# Minibinder variants against the pilot lipoprotein GspS-beta

The target is the type II secretion system pilot lipoprotein GspS-beta from Salinivibrio: MRLVKVLLMTGLGLILSACSSTQHDQAAEAATQRADMIAQLLPMDIEGYSLVRARAQDVIIELTLLEKNAKKAPGQLFSGLERRYCEDNDIRNMLDSGISYTILVRDTRGRQVLKNAIDATGCAS

The starting design is an 88-residue minibinder: QQQQEEEEEEEEEEEEMFNMFLAFMVKFEKKMIKFQKEMKELEGLDGEERERKKKKMKKKFRKQMKRVFQKMQRKYEERLEELEEEEQ

A model of the two together, with the target as the first chain:
């Protein structure tokens, strides 16, 4: 019965690894659910930008905005969002849990003019 | 001096509109965080009751968020109209 005991110890090790993977999977599921909730309300046109896409890749929520007739440059948009997201306790807790945002801005010709992350590391800087 | 004052007023108005947008984004995110917490609290329920309640909550939440966004759009448009009238 020594083989049965070895199999049980190996199985227990796999359970512990699954618990760590479960925390990551929960964050990815939350990111996906969150991106889907945003996507159901698109497009959102404010301040000369149009939020046209929201998609999750693992724990990263990518938001795509089109620069239409904006008074604020894409860098100013990003810095404003990052500051406000980092300052809010609830949003900051979500970032600290491993979820992040990628802000992608494209001009009217479809060219990428900004792609930056809002994440816990950026908030600590 | 009049040119400088007009530029400063335009910058303040643009900053006001931008701050309204940023505040909306934060409010929107916080409502989604709260909703996700409520959805997670349903994990203790029976499988059929859990799925039924999740479906109802998702539908109610989508309607609520559409109303929040539409209200913000109206406020934004009303403020733009006020600024244009002040220029006349």
């Amino acid at each position: 019965m020594r083989l049965v005991k070895v199999l049980l110890m190996t199985g227990l090790g796999l359970i512990l690894s699954a618990c760590s993977s479960t925390q990551h999977d929960q964050a990815a599921e939350a990111a996906t659910q969150r991106a889907d909730m945003i996507a159901q309300l698109l497009p959102m046109d404010i301040e000369g930008y149009s939020l046209v896409r929201a998609r999750a890749q693992d724990v990263i929520i990518e938001l795509t905005l089109l620069e239409k007739n904006a008074k604020k440059a894409p860098g100013q948009l990003f810095s404003g969002l990052e500051r406000r997201y980092c300052e809010d306790n609830d949003i900051r807790n979500m970032l600290d849990s491993g979820i992040s945002y990628t802000i992608l801005v494209r001009d009217t010709r479809g060219r990428q003019v900004l792609k930056n992350a809002i994440d816990a590391t950026g908030c600590a800087s | 001096q009049q040119q400088q004052e007009e530029e400063e007023e335009e910058e303040e108005e643009e900053e006001e509109m931008f701050n309204m947008f940023l505040a909306f984004m934060v409010k929107f995110e916080k409502k989604m965080i709260k909703f996700q917490k409520e959805m997670k609290e349903l994990e203790g329920l029976d499988g059929e009751e859990r799925e039924r309640k999740k479906k109802k909550m998702k539908k109610k939440f989508r309607k609520q968020m559409k109303r929040v966004f539409q209200k913000m759009q109206r406020k934004y448009e009303e403020r733009l109209e006020e600024l244009e009238e002040e220029e006349q």

The site on the target includes a helix carrying Arg34, Met37 and Leu41, a stretch from Met44 to Glu47, and a region running from Lys72 through Arg84 and Tyr85 to Asp90 and Ile91. The binder meets it mainly with its second and third helices.

All structures and binding changes here are a computer model's predictions, not experimental observations. Each variant is made from, and compared with, the best design so far, called the template. Swaps are always in the binder.

## The Arg34 helix and its neighbors

Met32Ser is expected to reduce affinity. In the binder's second helix, Met32 lies against the target's Arg34, Met37 and Ile38, whereas serine only grazes Arg34. The small polar side chain probably leaves this largely nonpolar patch uncovered.

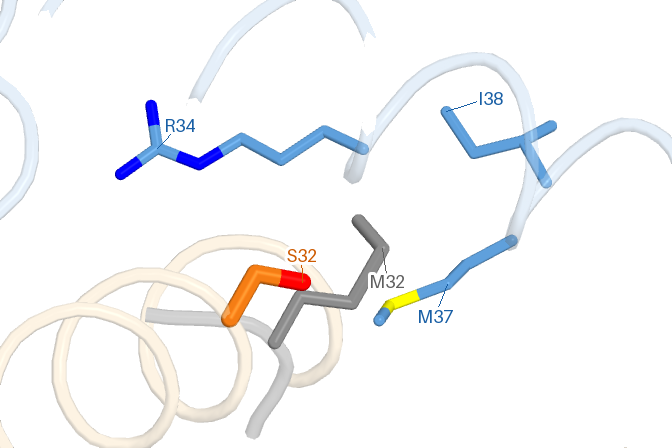
Met32Ser beside target Arg34, Met37 and Ile38, with the old side chain gray, the new one orange and target residues blue. Throughout, dashed lines are the polar contacts of just the one model drawn; the discussion ignores those that don't recur across predictions.

Phe69Arg leaves predicted affinity about the same and is not kept. From the third helix, the ring contacts the target's Met44 and Ile46. Arginine retains Met44 and trades Ile46 for a hydrogen bond to the backbone of target Leu41, apparently an even exchange.

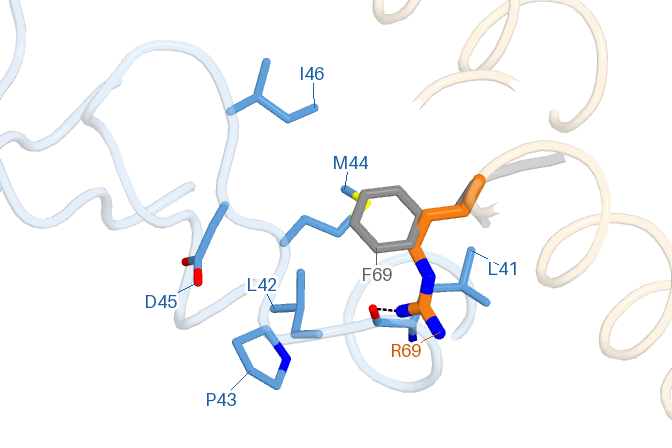
Phe69Arg with the target stretch from Leu41 to Ile46.

Glu29Lys/Lys66Val is far less likely to bind, by the model, which finds no reliable placement for it. In the template, Glu29 forms a salt bridge with the target's Arg34 and hydrogen bonds to its Tyr85 and Tyr101, while Lys66 hardly reaches target Leu41. A positive charge facing Arg34 is the likelier cause, though the swaps are not separated.

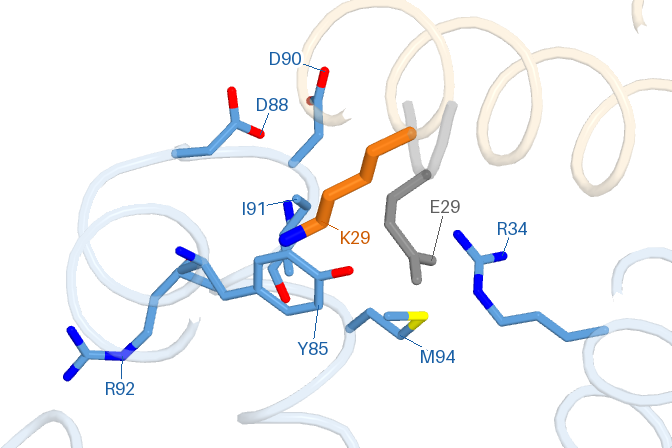
Glu29Lys laid onto the earlier design's pose, near target Arg34, Tyr85, Asp90 and Ile91.

Glu29Asp is disfavored by the calculation. Aspartate preserves the salt bridge and the hydrogen bonds but stops packing against target Tyr101, and binder Glu15 loses its salt bridge to target Lys72. Charge alone seems insufficient, with glutamate's extra methylene giving a better fit.

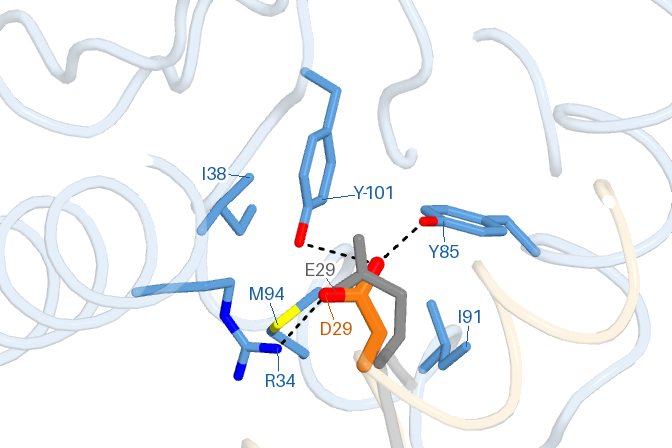
Glu29Asp among target Arg34, Tyr85, Ile91 and Tyr101.

## Around Leu41, Ile46 and Leu77 of the target

Phe18Tyr/Met65Tyr is expected to lower affinity. In the first helix, Tyr18 keeps phenylalanine's contacts with target Glu47, Lys72 and Leu77 and adds hydrogen bonds to the backbone of Gln76 and Leu77. In the third, Tyr65 scarcely meets target Leu41, where methionine rested. Lost packing may outweigh the new bonds, but neither swap is tested alone.

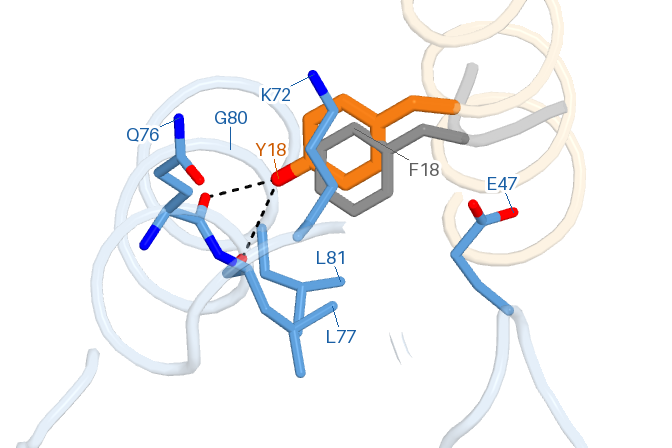
Phe18Tyr near target Glu47, Lys72, Gln76 and Leu77.

Arg62Leu/Phe69Tyr is more likely to bind, by the model, and becomes the template. Arg62 contacts only the target's Gln40, while leucine also covers its nonpolar Met37 and Leu41. Tyr69 retains the ring's packing on target Met44 and Ile46 and hydrogen-bonds to the Asp45 backbone. Either swap could contribute, as could new backbone hydrogen bonds linking binder Met20 and Phe21 to target Glu47.

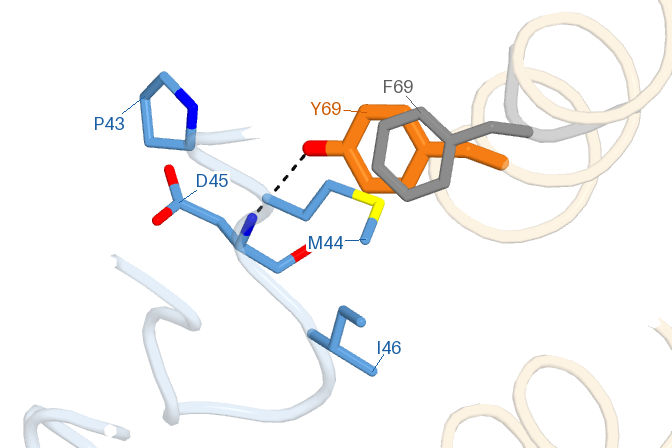
Phe69Tyr alongside target Met44, Asp45 and Ile46.

Phe21Thr/Ile33Asn is neither favored nor disfavored by the calculation, so the template stands. Phe21 reaches the target's Ile46, Leu65 and Leu77, while the smaller threonine meets Ile46 and Glu47. Asn33 replaces packing on target Asp90 with hydrogen bonds to that residue's backbone and to Arg34. These gains and losses may cancel.

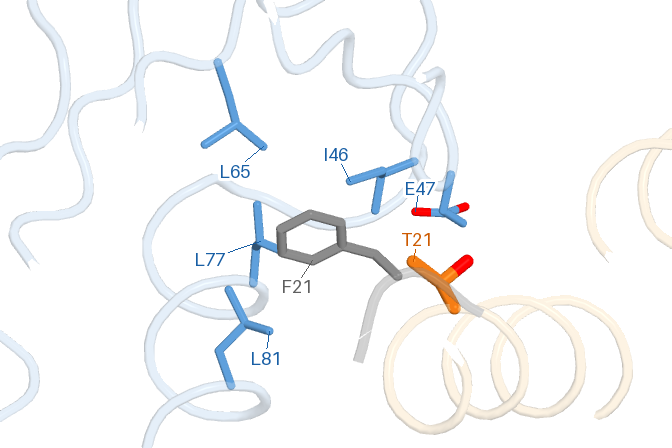
Phe21Thr with target Ile46, Glu47, Leu65 and Leu77.

## The flanks of the second helix

Met32Leu makes little difference to expected affinity and is not adopted. In this template, methionine touches target Gln33, Arg34 and Met37, and leucine covers Arg34, Met37 and Ile38. Together with the serine result, this suggests that nonpolar bulk matters more here than exact shape.

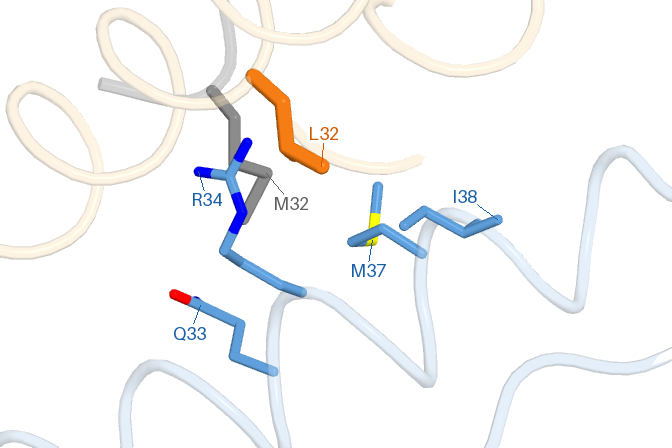
Met32Leu against target Gln33, Arg34, Met37 and Ile38.

The calculation disfavors Lys30Tyr/Gln36His. Lys30 forms salt bridges with the target's Asp88 and Asp90, whereas neutral tyrosine merely leans on Asp90. Gln36 hydrogen-bonds to target Gln33, Arg34 and the Ala30 backbone, and histidine keeps only the Gln33 bond. Both swaps remove polar pairings, so either may be responsible.

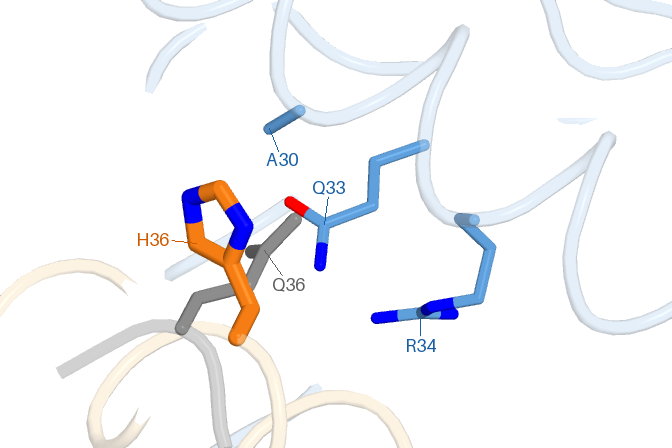
Gln36His near target Ala30, Gln33 and Arg34.

Phe21Gln is about as likely to bind as the template, by the model, and is set aside. Like threonine, glutamine contacts target Ile46 and Glu47 and gives up Leu65 and Leu77. Binder Met25 again picks up target Ile46, which may help explain why the ring is dispensable in this template.

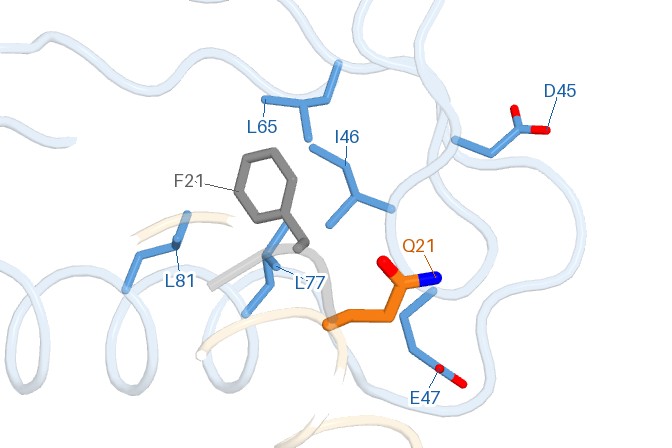
Phe21Gln beside target Ile46, Glu47, Leu65 and Leu77.

Met17Asn/Lys40His is expected to reduce affinity. Position 17 only brushes target Glu47 before and after, and position 40 loses a marginal contact with target Gln26. These contacts do not explain the result. Binder Met20 and Phe21 lose their backbone bonds to target Glu47, but that also happens with Met32Leu at no apparent cost.

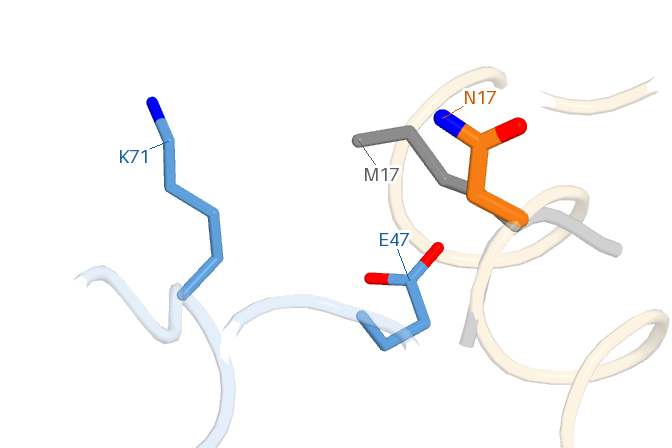
Met17Asn with target Glu47 and Lys71.

## Around Tyr85 of the target

Glu29Phe/Gln36Ser is strongly disfavored by the calculation, and no dependable complex emerges. Phenylalanine cannot reproduce glutamate's bonds to target Arg34, Tyr85 and Tyr101, and serine is probably too short for glutamine's partners around target Gln33. The effects are not separable, but the result again fits a need for glutamate at position 29.

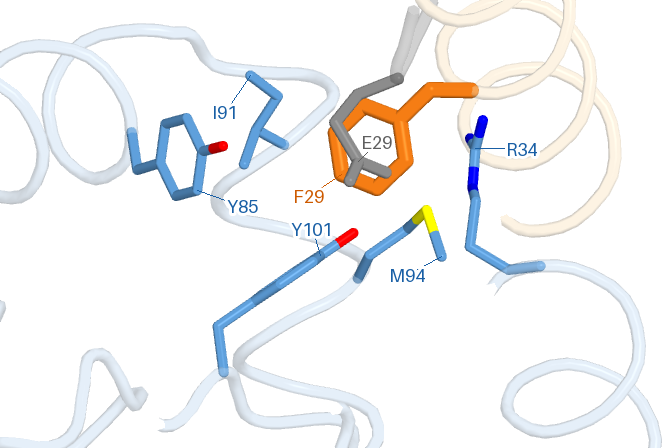
Glu29Phe among target Arg34, Tyr85, Ile91 and Tyr101.

Val26Phe is expected to enhance affinity and is carried forward as the template. Valine sits against the target's Arg84 and Ile91, and the larger ring extends to Asp88 as well. Binder Phe21 also gains target Ile103 and binder Met25 gains target Leu63, although Glu29 loses its hydrogen bond to target Tyr85. Fuller packing across this face plausibly accounts for the gain.

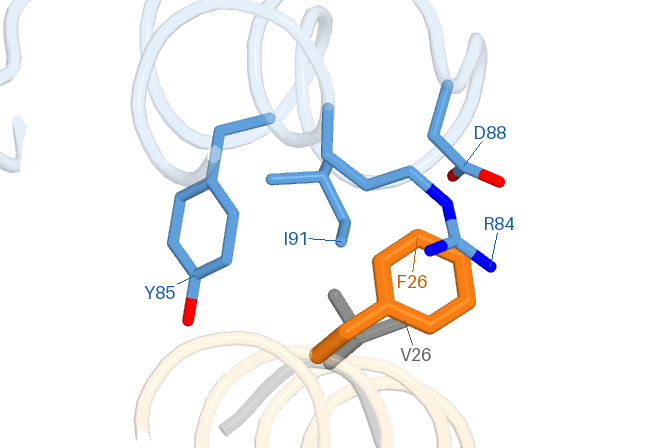
Val26Phe with target Arg84, Tyr85, Asp88 and Ile91.

## The rim near Met44 and Lys72 of the target

Phe18Leu leaves expected affinity essentially unchanged and is not retained. The backbone hydrogen bond with target Lys72 survives, but the ring's packing on that residue goes. A new salt bridge from binder Glu15 to target Arg84 may compensate.

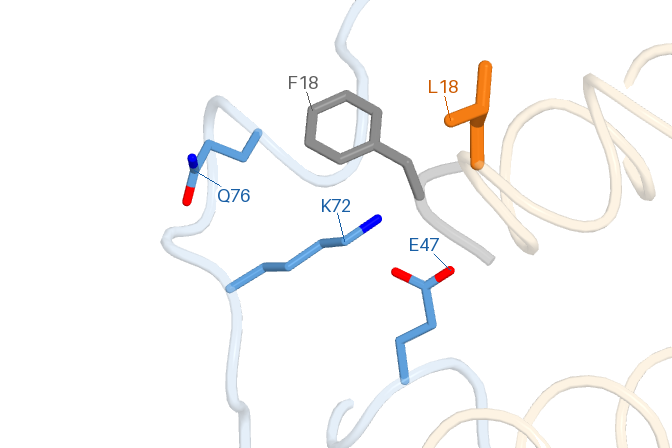
Phe18Leu near target Glu47, Lys72 and Gln76.

Phe24Lys makes binding much less likely, by the model, which cannot settle on a docked arrangement. Phe24, in the second helix, rests on the target's Met44, and that modest contact does not explain so large an effect. A charge may be costly in this nonpolar setting, or the ring may support the binder's own fold.

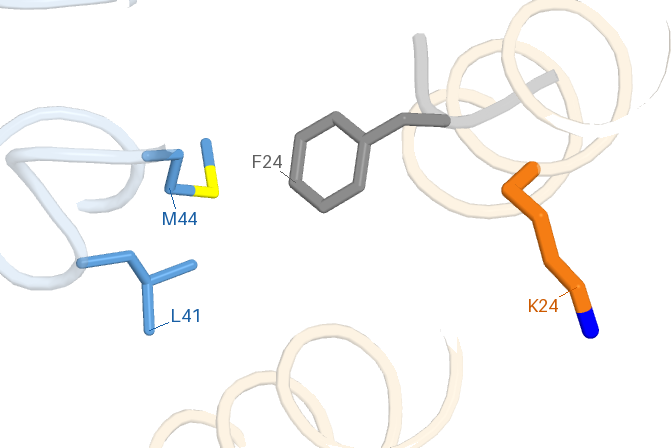
Phe24Lys beside target Leu41 and Met44.

## Around Asp90, Asp45 and Tyr101 of the target

Lys37Arg/Glu87Lys is neutral in the calculation, and the template stays. Neither original residue has a lasting contact with the target. Arg37 just grazes target Asp90 and Lys87 remains uninvolved, so there is little at the interface to change.

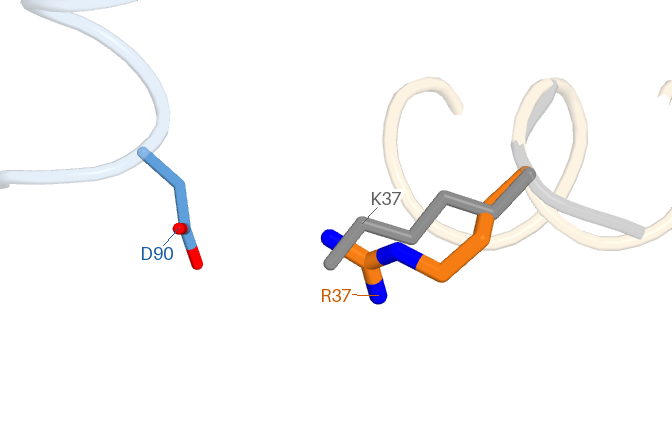
Lys37Arg near target Asp90.

Gln73Arg has no clear effect on predicted affinity and is dropped. From the third helix, both side chains make only glancing contact with target Asp45. Placing a positive charge near this acid yields no salt bridge.

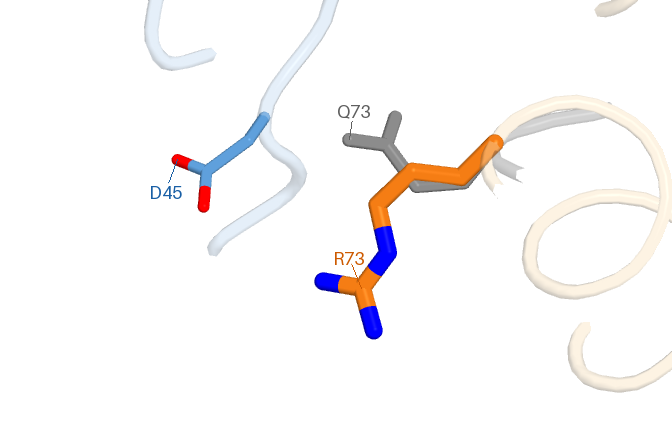
Gln73Arg near target Asp45.

Met25Val is less likely to bind, by the model. From the second helix, methionine reaches the target's Leu63, Tyr85 and Tyr101, with a backbone hydrogen bond involving Tyr85. Valine keeps only the packing on Tyr85, and binder Met20 loses its hold on target Ile46 and Glu47. The short, branched side chain probably cannot fill this hydrophobic pocket.

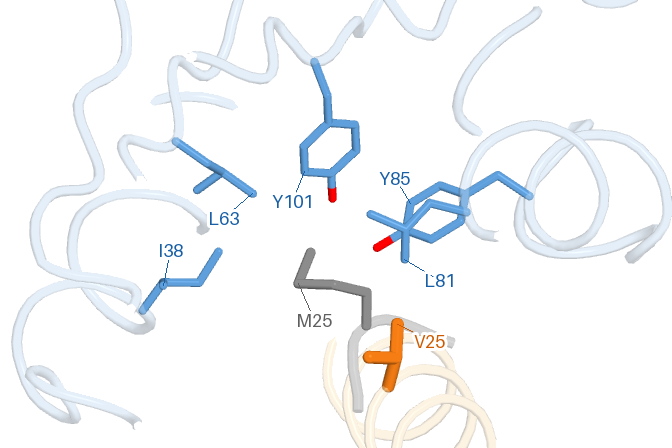
Met25Val with target Leu63, Leu81, Tyr85 and Tyr101.

## The assembled interface

The best design overall carries Val26Phe/Arg62Leu/Phe69Tyr. The calculation favors it over the start and is confident in its interface.

Final sequence: QQQQEEEEEEEEEEEEMFNMFLAFMFKFEKKMIKFQKEMKELEGLDGEERERKKKKMKKKFLKQMKRVYQKMQRKYEERLEELEEEEQ

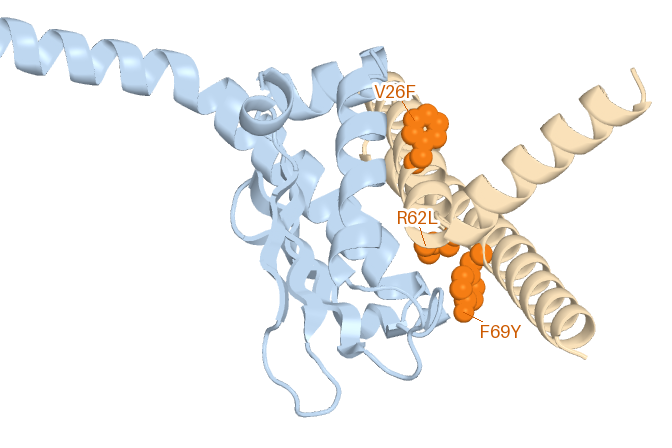
The whole final complex, with the target pale blue, the binder pale orange and side chains that differ from the start as orange spheres.

The predictions favor a second helix that combines nonpolar packing with a well-placed acid. Glutamate at binder position 29 pairs with target Arg34 and Tyr101, and even aspartate does less well. Around it, the model prefers a long hydrophobic side chain at 25, phenylalanine over valine at 26, phenylalanine over lysine at 24, and methionine or leucine at 32.

Paired swaps give less certain support for binder Lys30 facing the target's Asp88 and Asp90, and for binder Gln36 facing its Gln33 and Arg34. The same holds in the third helix for Leu62 and Met65 over target Leu41, and for Tyr69 bonding to the target's Asp45 backbone. Binder positions 18, 21, 33, 37, 73 and 87 tolerate at least some substitution in the templates tested.

The predictions argue against replacing the binder's Glu29, putting a positive charge at position 24, or shortening the hydrophobic side chains at 25 and 32 to valine and serine, respectively.